# A helical minibinder against an ArsR family regulator

The binder covered a patch of helix and neighbouring strands on an ArsR family transcriptional regulator from Mucilaginibacter, where aromatic and aliphatic side chains lay among charged ones. All structures and outcomes here were computed, and none was measured in an experiment.

Target sequence: MNSTNRSFIEAHKSLQVPNCFAKVSCTQDKVIFALSQLKQATVADIAEKLSEFEPSVNAYTHQKNAAEVLDYLFARGMVKITRLNGELSYNLVE

Starting binder, 85 residues: SEADRLRVEILTQTVRILIRILEKNPLPPEEQQQAYREIAGPVAKMRAIGQEVPALREPAIRLLRSLPEPIRRALREEFGIDPGQ

The two are predicted to dock like this:
Amino acid sequence: MNSTNRSFIEAHKSLQVPNCFAKVSCTQDKVIFALSQLKQATVADIAEKLSEFEPSVNAYTHQKNAAEVLDYLFARGMVKITRLNGELSYNLVE
Amino acid sequence: SEADRLRVEILTQTVRILIRILEKNPLPPEEQQQAYREIAGPVAKMRAIGQEVPALREPAIRLLRSLPEPIRRALREEFGIDPGQ
Repeated sequence: MNSTNRSFIEAHKSLQVPNCFAKVSCTQDKVIFALSQLKQATVADIAEKLSEFEPSVNAYTHQKNAAEVLDYLFARGMVKITRLNGELSYNLVE
Repeated sequence: SEADRLRVEILTQTVRILIRILEKNPLPPEEQQQAYREIAGPVAKMRAIGQEVPALREPAIRLLRSLPEPIRRALREEFGIDPGQ
């Protein structure tokens, strides 16, 4: 009876796209938000977007955070990678 | 596998880009040292992949040989990895 509802709730917890940056609390959600705004982006594109939201964080940290989150999401099948001109570009899996 | 090959490519690009950023925009000394330690993590992952997937051993070795000394030192001190091997 209630097992279907629990499975449905748990399935919907796997990926949430924030509706604005002000509500984002963790690095993973920040990267997901940036990618959702860009639709298709390289790691550098995401890092640049993050620097617009948080200019006090240095470029190294933004690049590292974006790369680490994208690697994690890729391993879990949550992003797709497209190769263009020798660069790897990412988009969220719908 | 193709997924392993792509992951090695991602890690290699990440390491090289981060090194370039640090060279172009140096951080204060303690932050710079921490950044080098953080870069050593992905390198250690690539070495581990190369140890388990023979086709990826050479790309992992090639990256290790190309690293700046601060990162090579972090690999020895924090991960017990000798980049000269």

The binder's first helix ran from target F74, I81 and L88 at one end of the patch to A59, Y60 and Q63 at the other, while its second helix met target Y60 and K64. Each mutant was made from, and compared with, the best design so far, called the template.

## 1. L18W

Binder L18, in the first helix, lay against target Y60, Q63 and K64. With tryptophan there, the mutant scored below the template. W18 kept only K64, the binder shifted, and its I10 and Q13 left target L88. The indole was probably too bulky for the space that leucine filled.

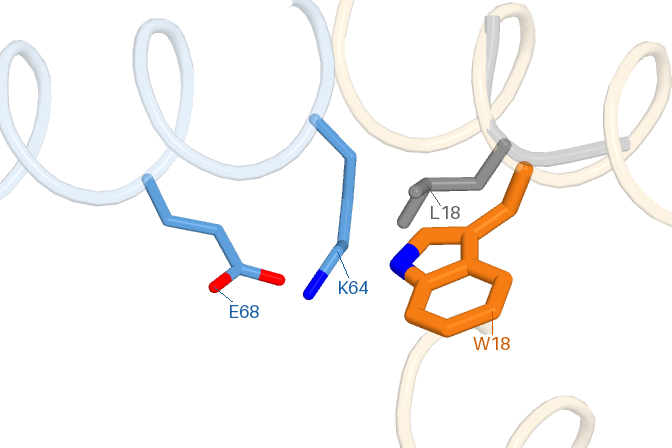
L18W near target K64 and E68, with the old binder laid onto the new pose, the old side chain gray, the new one orange and target residues blue. Here and below, any dashes link polar atoms that lie close in one sampled model; the text follows the consensus of the predictions, so the two can differ.

## 2. I39W

In the second helix, I39 rested on target Y60. Tryptophan came out far behind in the prediction, and the binder could no longer be placed reliably. Crowding around the tyrosine is a plausible cause.

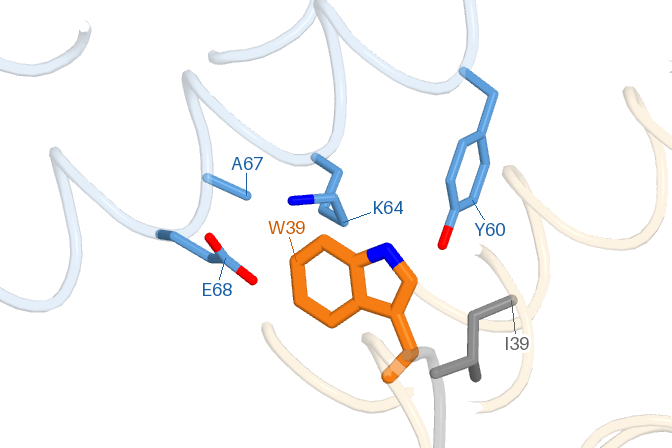
I39W laid onto the earlier pose, with target Y60, K64, A67 and E68.

## 3. Q85D

The binder's last residue, Q85, had no lasting contact with the target. The aspartate mutant scored about level with the template, which stayed in place. D85 found no partner either, so its charge presumably mattered little.

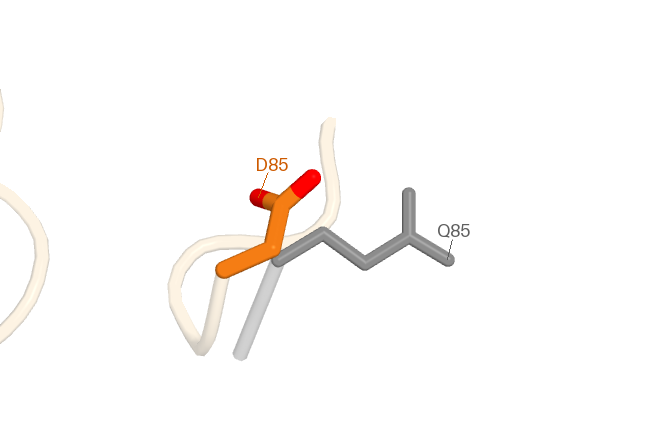
Q85D, with no target residue near enough to draw.

## 4. T12S

T12 sat in the first helix without engaging the target. Serine left the prediction essentially unchanged and was not kept. It too stayed clear of the interface, and the lost methyl group seemed dispensable.

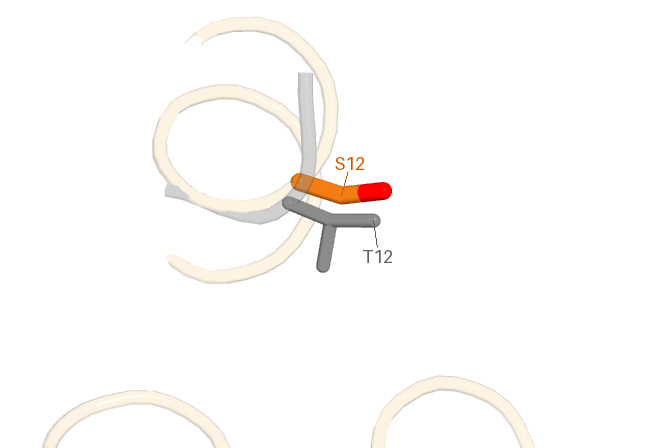
T12S, with no target residue within drawing range.

## 5. M46A

M46, in the second helix, made no consistent contact with the target. The alanine mutant scored above the template and replaced it. A46 also lay off the target, and binder Q13 loosened from target L88, so the contacts did not explain the gain.

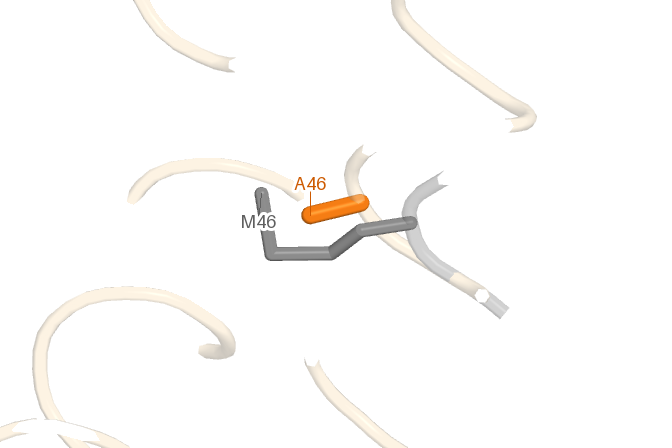
M46A, with no target residue close enough to show.

## 6. E38D

Binder E38 reached from the second helix to hydrogen-bond with target Y60 and lean on K64. Aspartate came out behind in the prediction. D38 only grazed Y60, suggesting that in this template a side chain one methylene shorter could not span the gap.

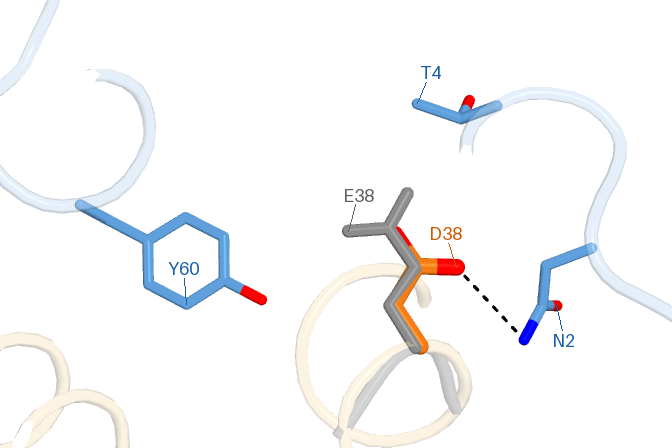
E38D with target N2, T4 and Y60, the old binder laid onto the new pose.

## 7. Q13R

By now Q13, in the first helix, only brushed target L88. Arginine came out ahead in the prediction and was carried forward with M46A. R13 lay against L88 and hydrogen-bonded to the backbone of target G86. In this setting its longer reach apparently outweighed the cost of approaching target R83, another positive charge.

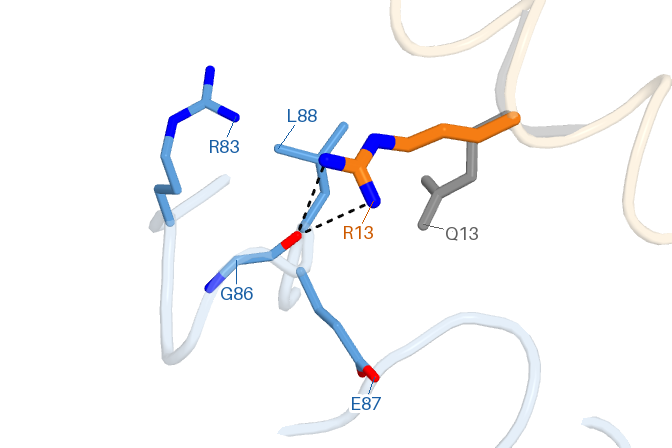
Q13R beside target R83, G86, E87 and L88.

## 8. R13E

This edit reversed the charge of binder R13, which touched target G86 and L88 close to R83. The mutant scored far below the template. E13 made no stable contact, even with R83, and binder L6 and E9 came off L88. Glutamate cannot donate a hydrogen bond as arginine does, and it may also have repelled binder E9 one turn away.

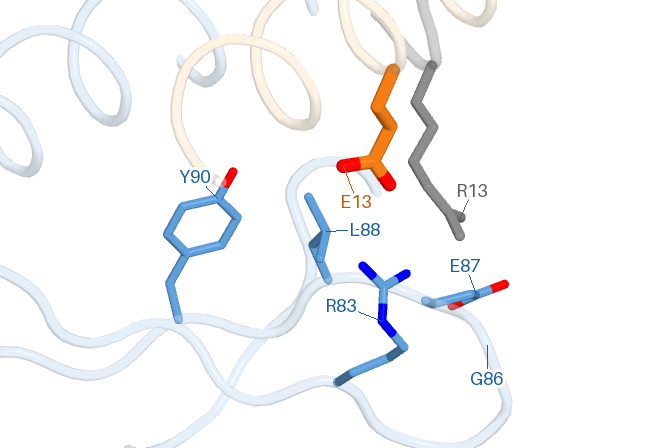
R13E with target R83, G86, E87, L88 and Y90.

## 9. L22G

L22, late in the first helix, helped enclose target Y60. Glycine put the mutant far behind in the prediction, with no dependable pose. Removing the side chain probably opened the hydrophobic rim around the tyrosine, and glycine may have weakened the helix as well.

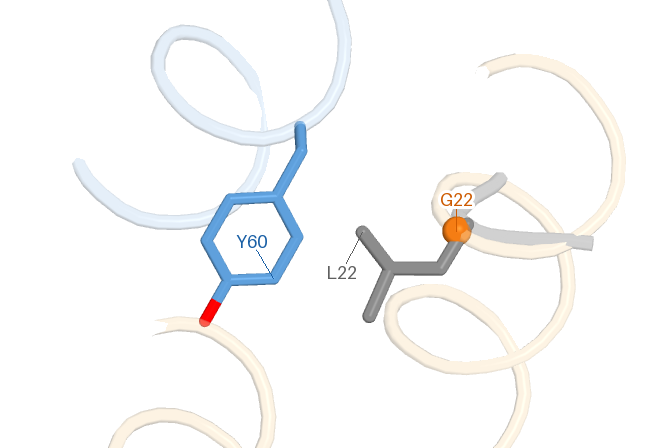
L22G laid onto the earlier pose, beside target Y60.

## 10. I10L

In the template, I10 of the first helix lightly touched target I81, L88 and Y90. Its isomer leucine scored below it. L10 settled against target D71 and Y90, while binder L6 moved from target L88 to I81. Closer contact was no advantage here, perhaps because isoleucine's branching suited the strand surface better.

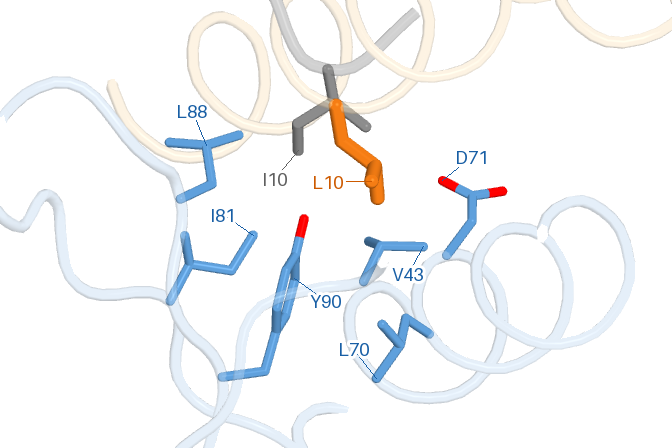
I10L among target V43, L70, D71, I81, L88 and Y90.

## 11. Q34E

Q34, in the second helix, had no regular partner on the target. The glutamate mutant came out far behind in the prediction. E34 had no partner either, and the contacts left the drop unexplained. Binder K45 even gained a salt bridge to target D71, as it had with R13E and I10L, so that bridge alone was no sign of a better design.

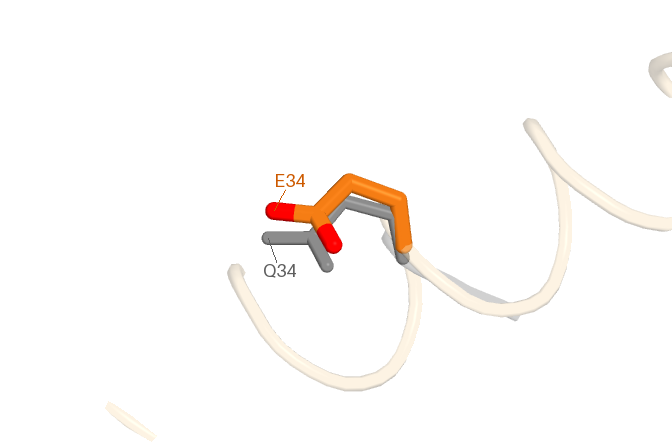
Q34E, with no target residue near enough to appear.

## 12. L22M

Methionine replaced binder L22, which lay on target Y60. This mutant scored far below the template. M22 still touched Y60, while binder L27 moved from target N58 onto the tyrosine. A flexible, unbranched chain may have shaped this corner less well, though the contacts hardly accounted for so large a loss.

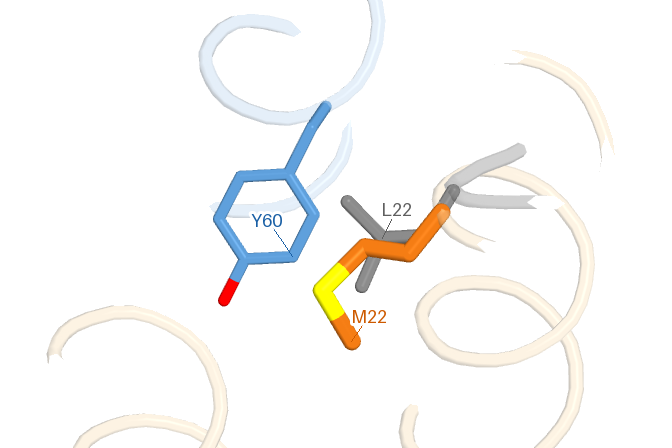
L22M next to target Y60.

## 13. P42F

P42 lay within the second helix and made no sustained contact with the target. Phenylalanine scored above the template, and the edit joined M46A and Q13R. F42 spread across target K64, A67 and E68. Elsewhere, binder A3 and R7 met target F74, binder L6 traded F74 and L88 for I81, and binder L27 left N58. The ring probably covered unused surface, and removing a proline may also have steadied the helix.

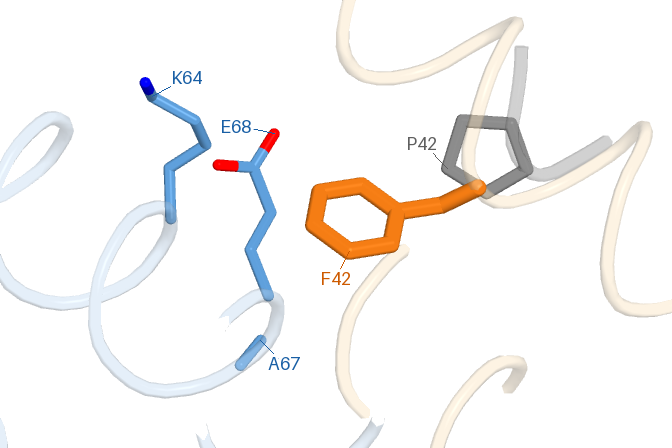
P42F with target K64, A67 and E68.

## 14. E38D

In the new template, binder E38 hydrogen-bonded to target Y60 and lay against K64, with which it formed a salt bridge. Shortening it to aspartate made little difference to the prediction this time, and glutamate stayed. D38 lost the salt bridge but kept the other contacts. F42, one turn along, may have seated the helix so that the shorter side chain could reach.

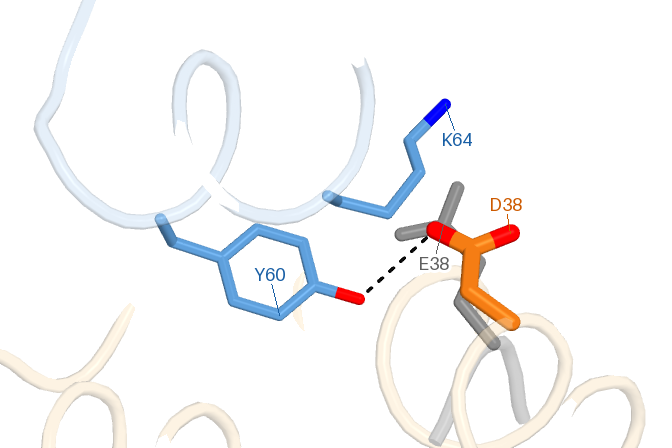
E38D beside target Y60 and K64.

## 15. K45R

K45, in the second helix, now formed a salt bridge with target D71. Arginine scored on a par with lysine and was not adopted. R45 paired with both E68 and D71 of the target. The extra bridge probably added little because exposed ion pairs compete with water.

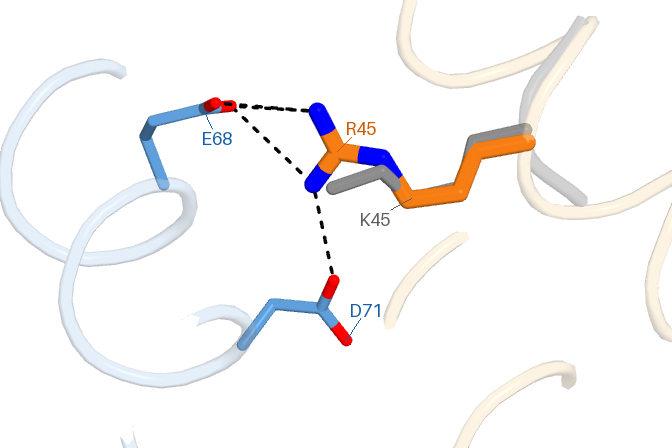
K45R with target E68 and D71.

## 16. L22I

Binder L22, still against target Y60, was changed to isoleucine. The mutant came out about even, and the template kept leucine. I22 held the Y60 contact, although binder E38 lost its salt bridge to target K64. Taken with glycine and methionine, this suggested a preference for a branched aliphatic side chain, with the caveat that those two were tried without F42.

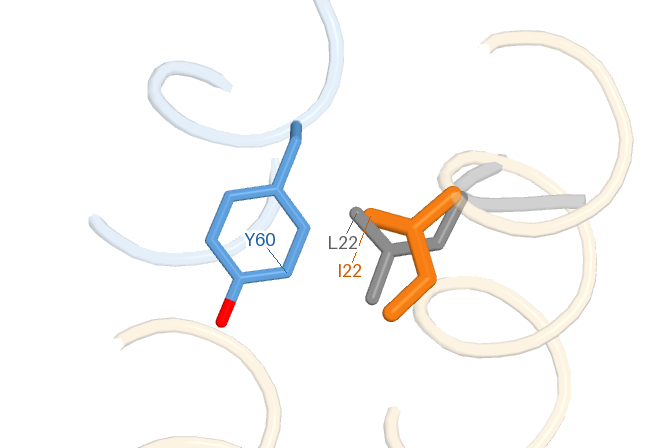
L22I next to target Y60.

## 17. R13Q

Binder R13 still hydrogen-bonded to the backbone of target G86 near R83, but no longer rested on L88. Returning it to glutamine scored much the same, so the template was unchanged. Q13 only skimmed L88, and binder A3 left target F74. Arginine's earlier advantage seemed to depend on context, perhaps on the L88 contact that it had since lost.

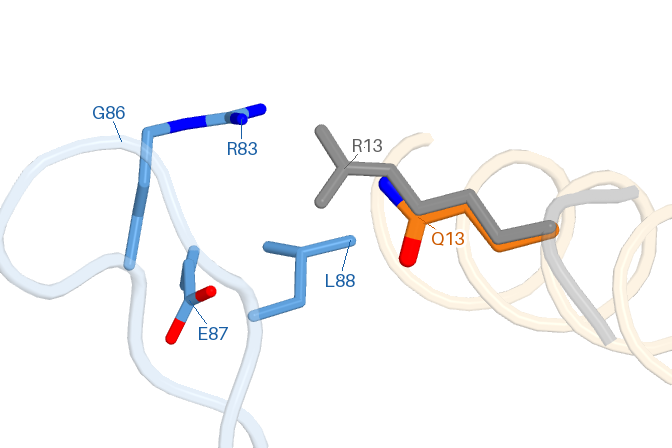
R13Q with target R83, G86, E87 and L88.

## 18. R7N

Early in the first helix, R7 lay across target D71 and F74 and formed a salt bridge with D71. Asparagine came out behind in the prediction. N7 kept only F74, most likely because a short, neutral amide had neither the reach nor the charge to pair with the aspartate.

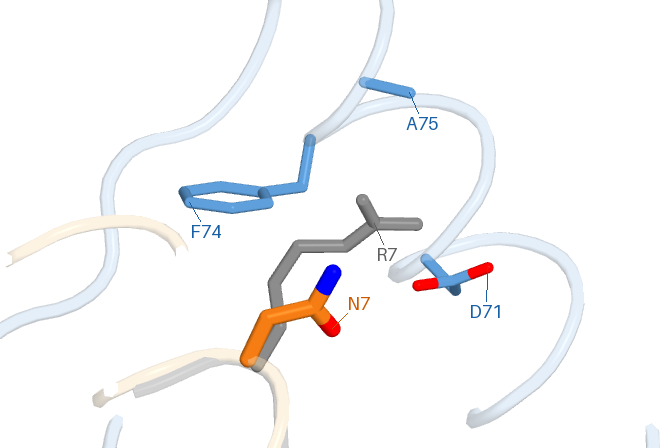
R7N near target D71, F74 and A75.

## What this target wants from a binder

The best design overall carried M46A, Q13R and P42F. It scored far above the start, and its interface was predicted with confidence.

Final binder: SEADRLRVEILTRTVRILIRILEKNPLPPEEQQQAYREIAGFVAKARAIGQEVPALREPAIRLLRSLPEPIRRALREEFGIDPGQ

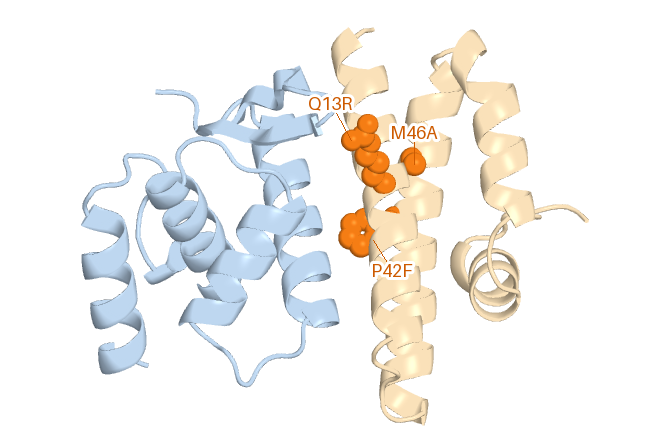
The whole final complex, with the target pale blue, the binder pale orange and the side chains that differ from the start as orange spheres.

The predictions favored a snug aliphatic enclosure for target Y60, built from binder L18, I21, L22, A35 and I39, with hydrogen bonds from E38 and the backbone of A35. Along the target helix they favored phenylalanine at binder position 42, over K64, A67 and E68, and arginine at position 7, paired with D71. On the target strands, isoleucine suited binder position 10 better than leucine did.

With F42 present, the binder tolerated glutamate or aspartate at 38, lysine or arginine at 45, leucine or isoleucine at 22, and arginine or glutamine at 13. Before that edit, the longer E38 and R13 were preferred.

The predictions disfavored tryptophan at binder positions 18 and 39, glycine or methionine at 22, asparagine at 7, and glutamate at 13. Positions without direct contacts counted too: alanine was favored over methionine at 46, and glutamine strongly over glutamate at 34.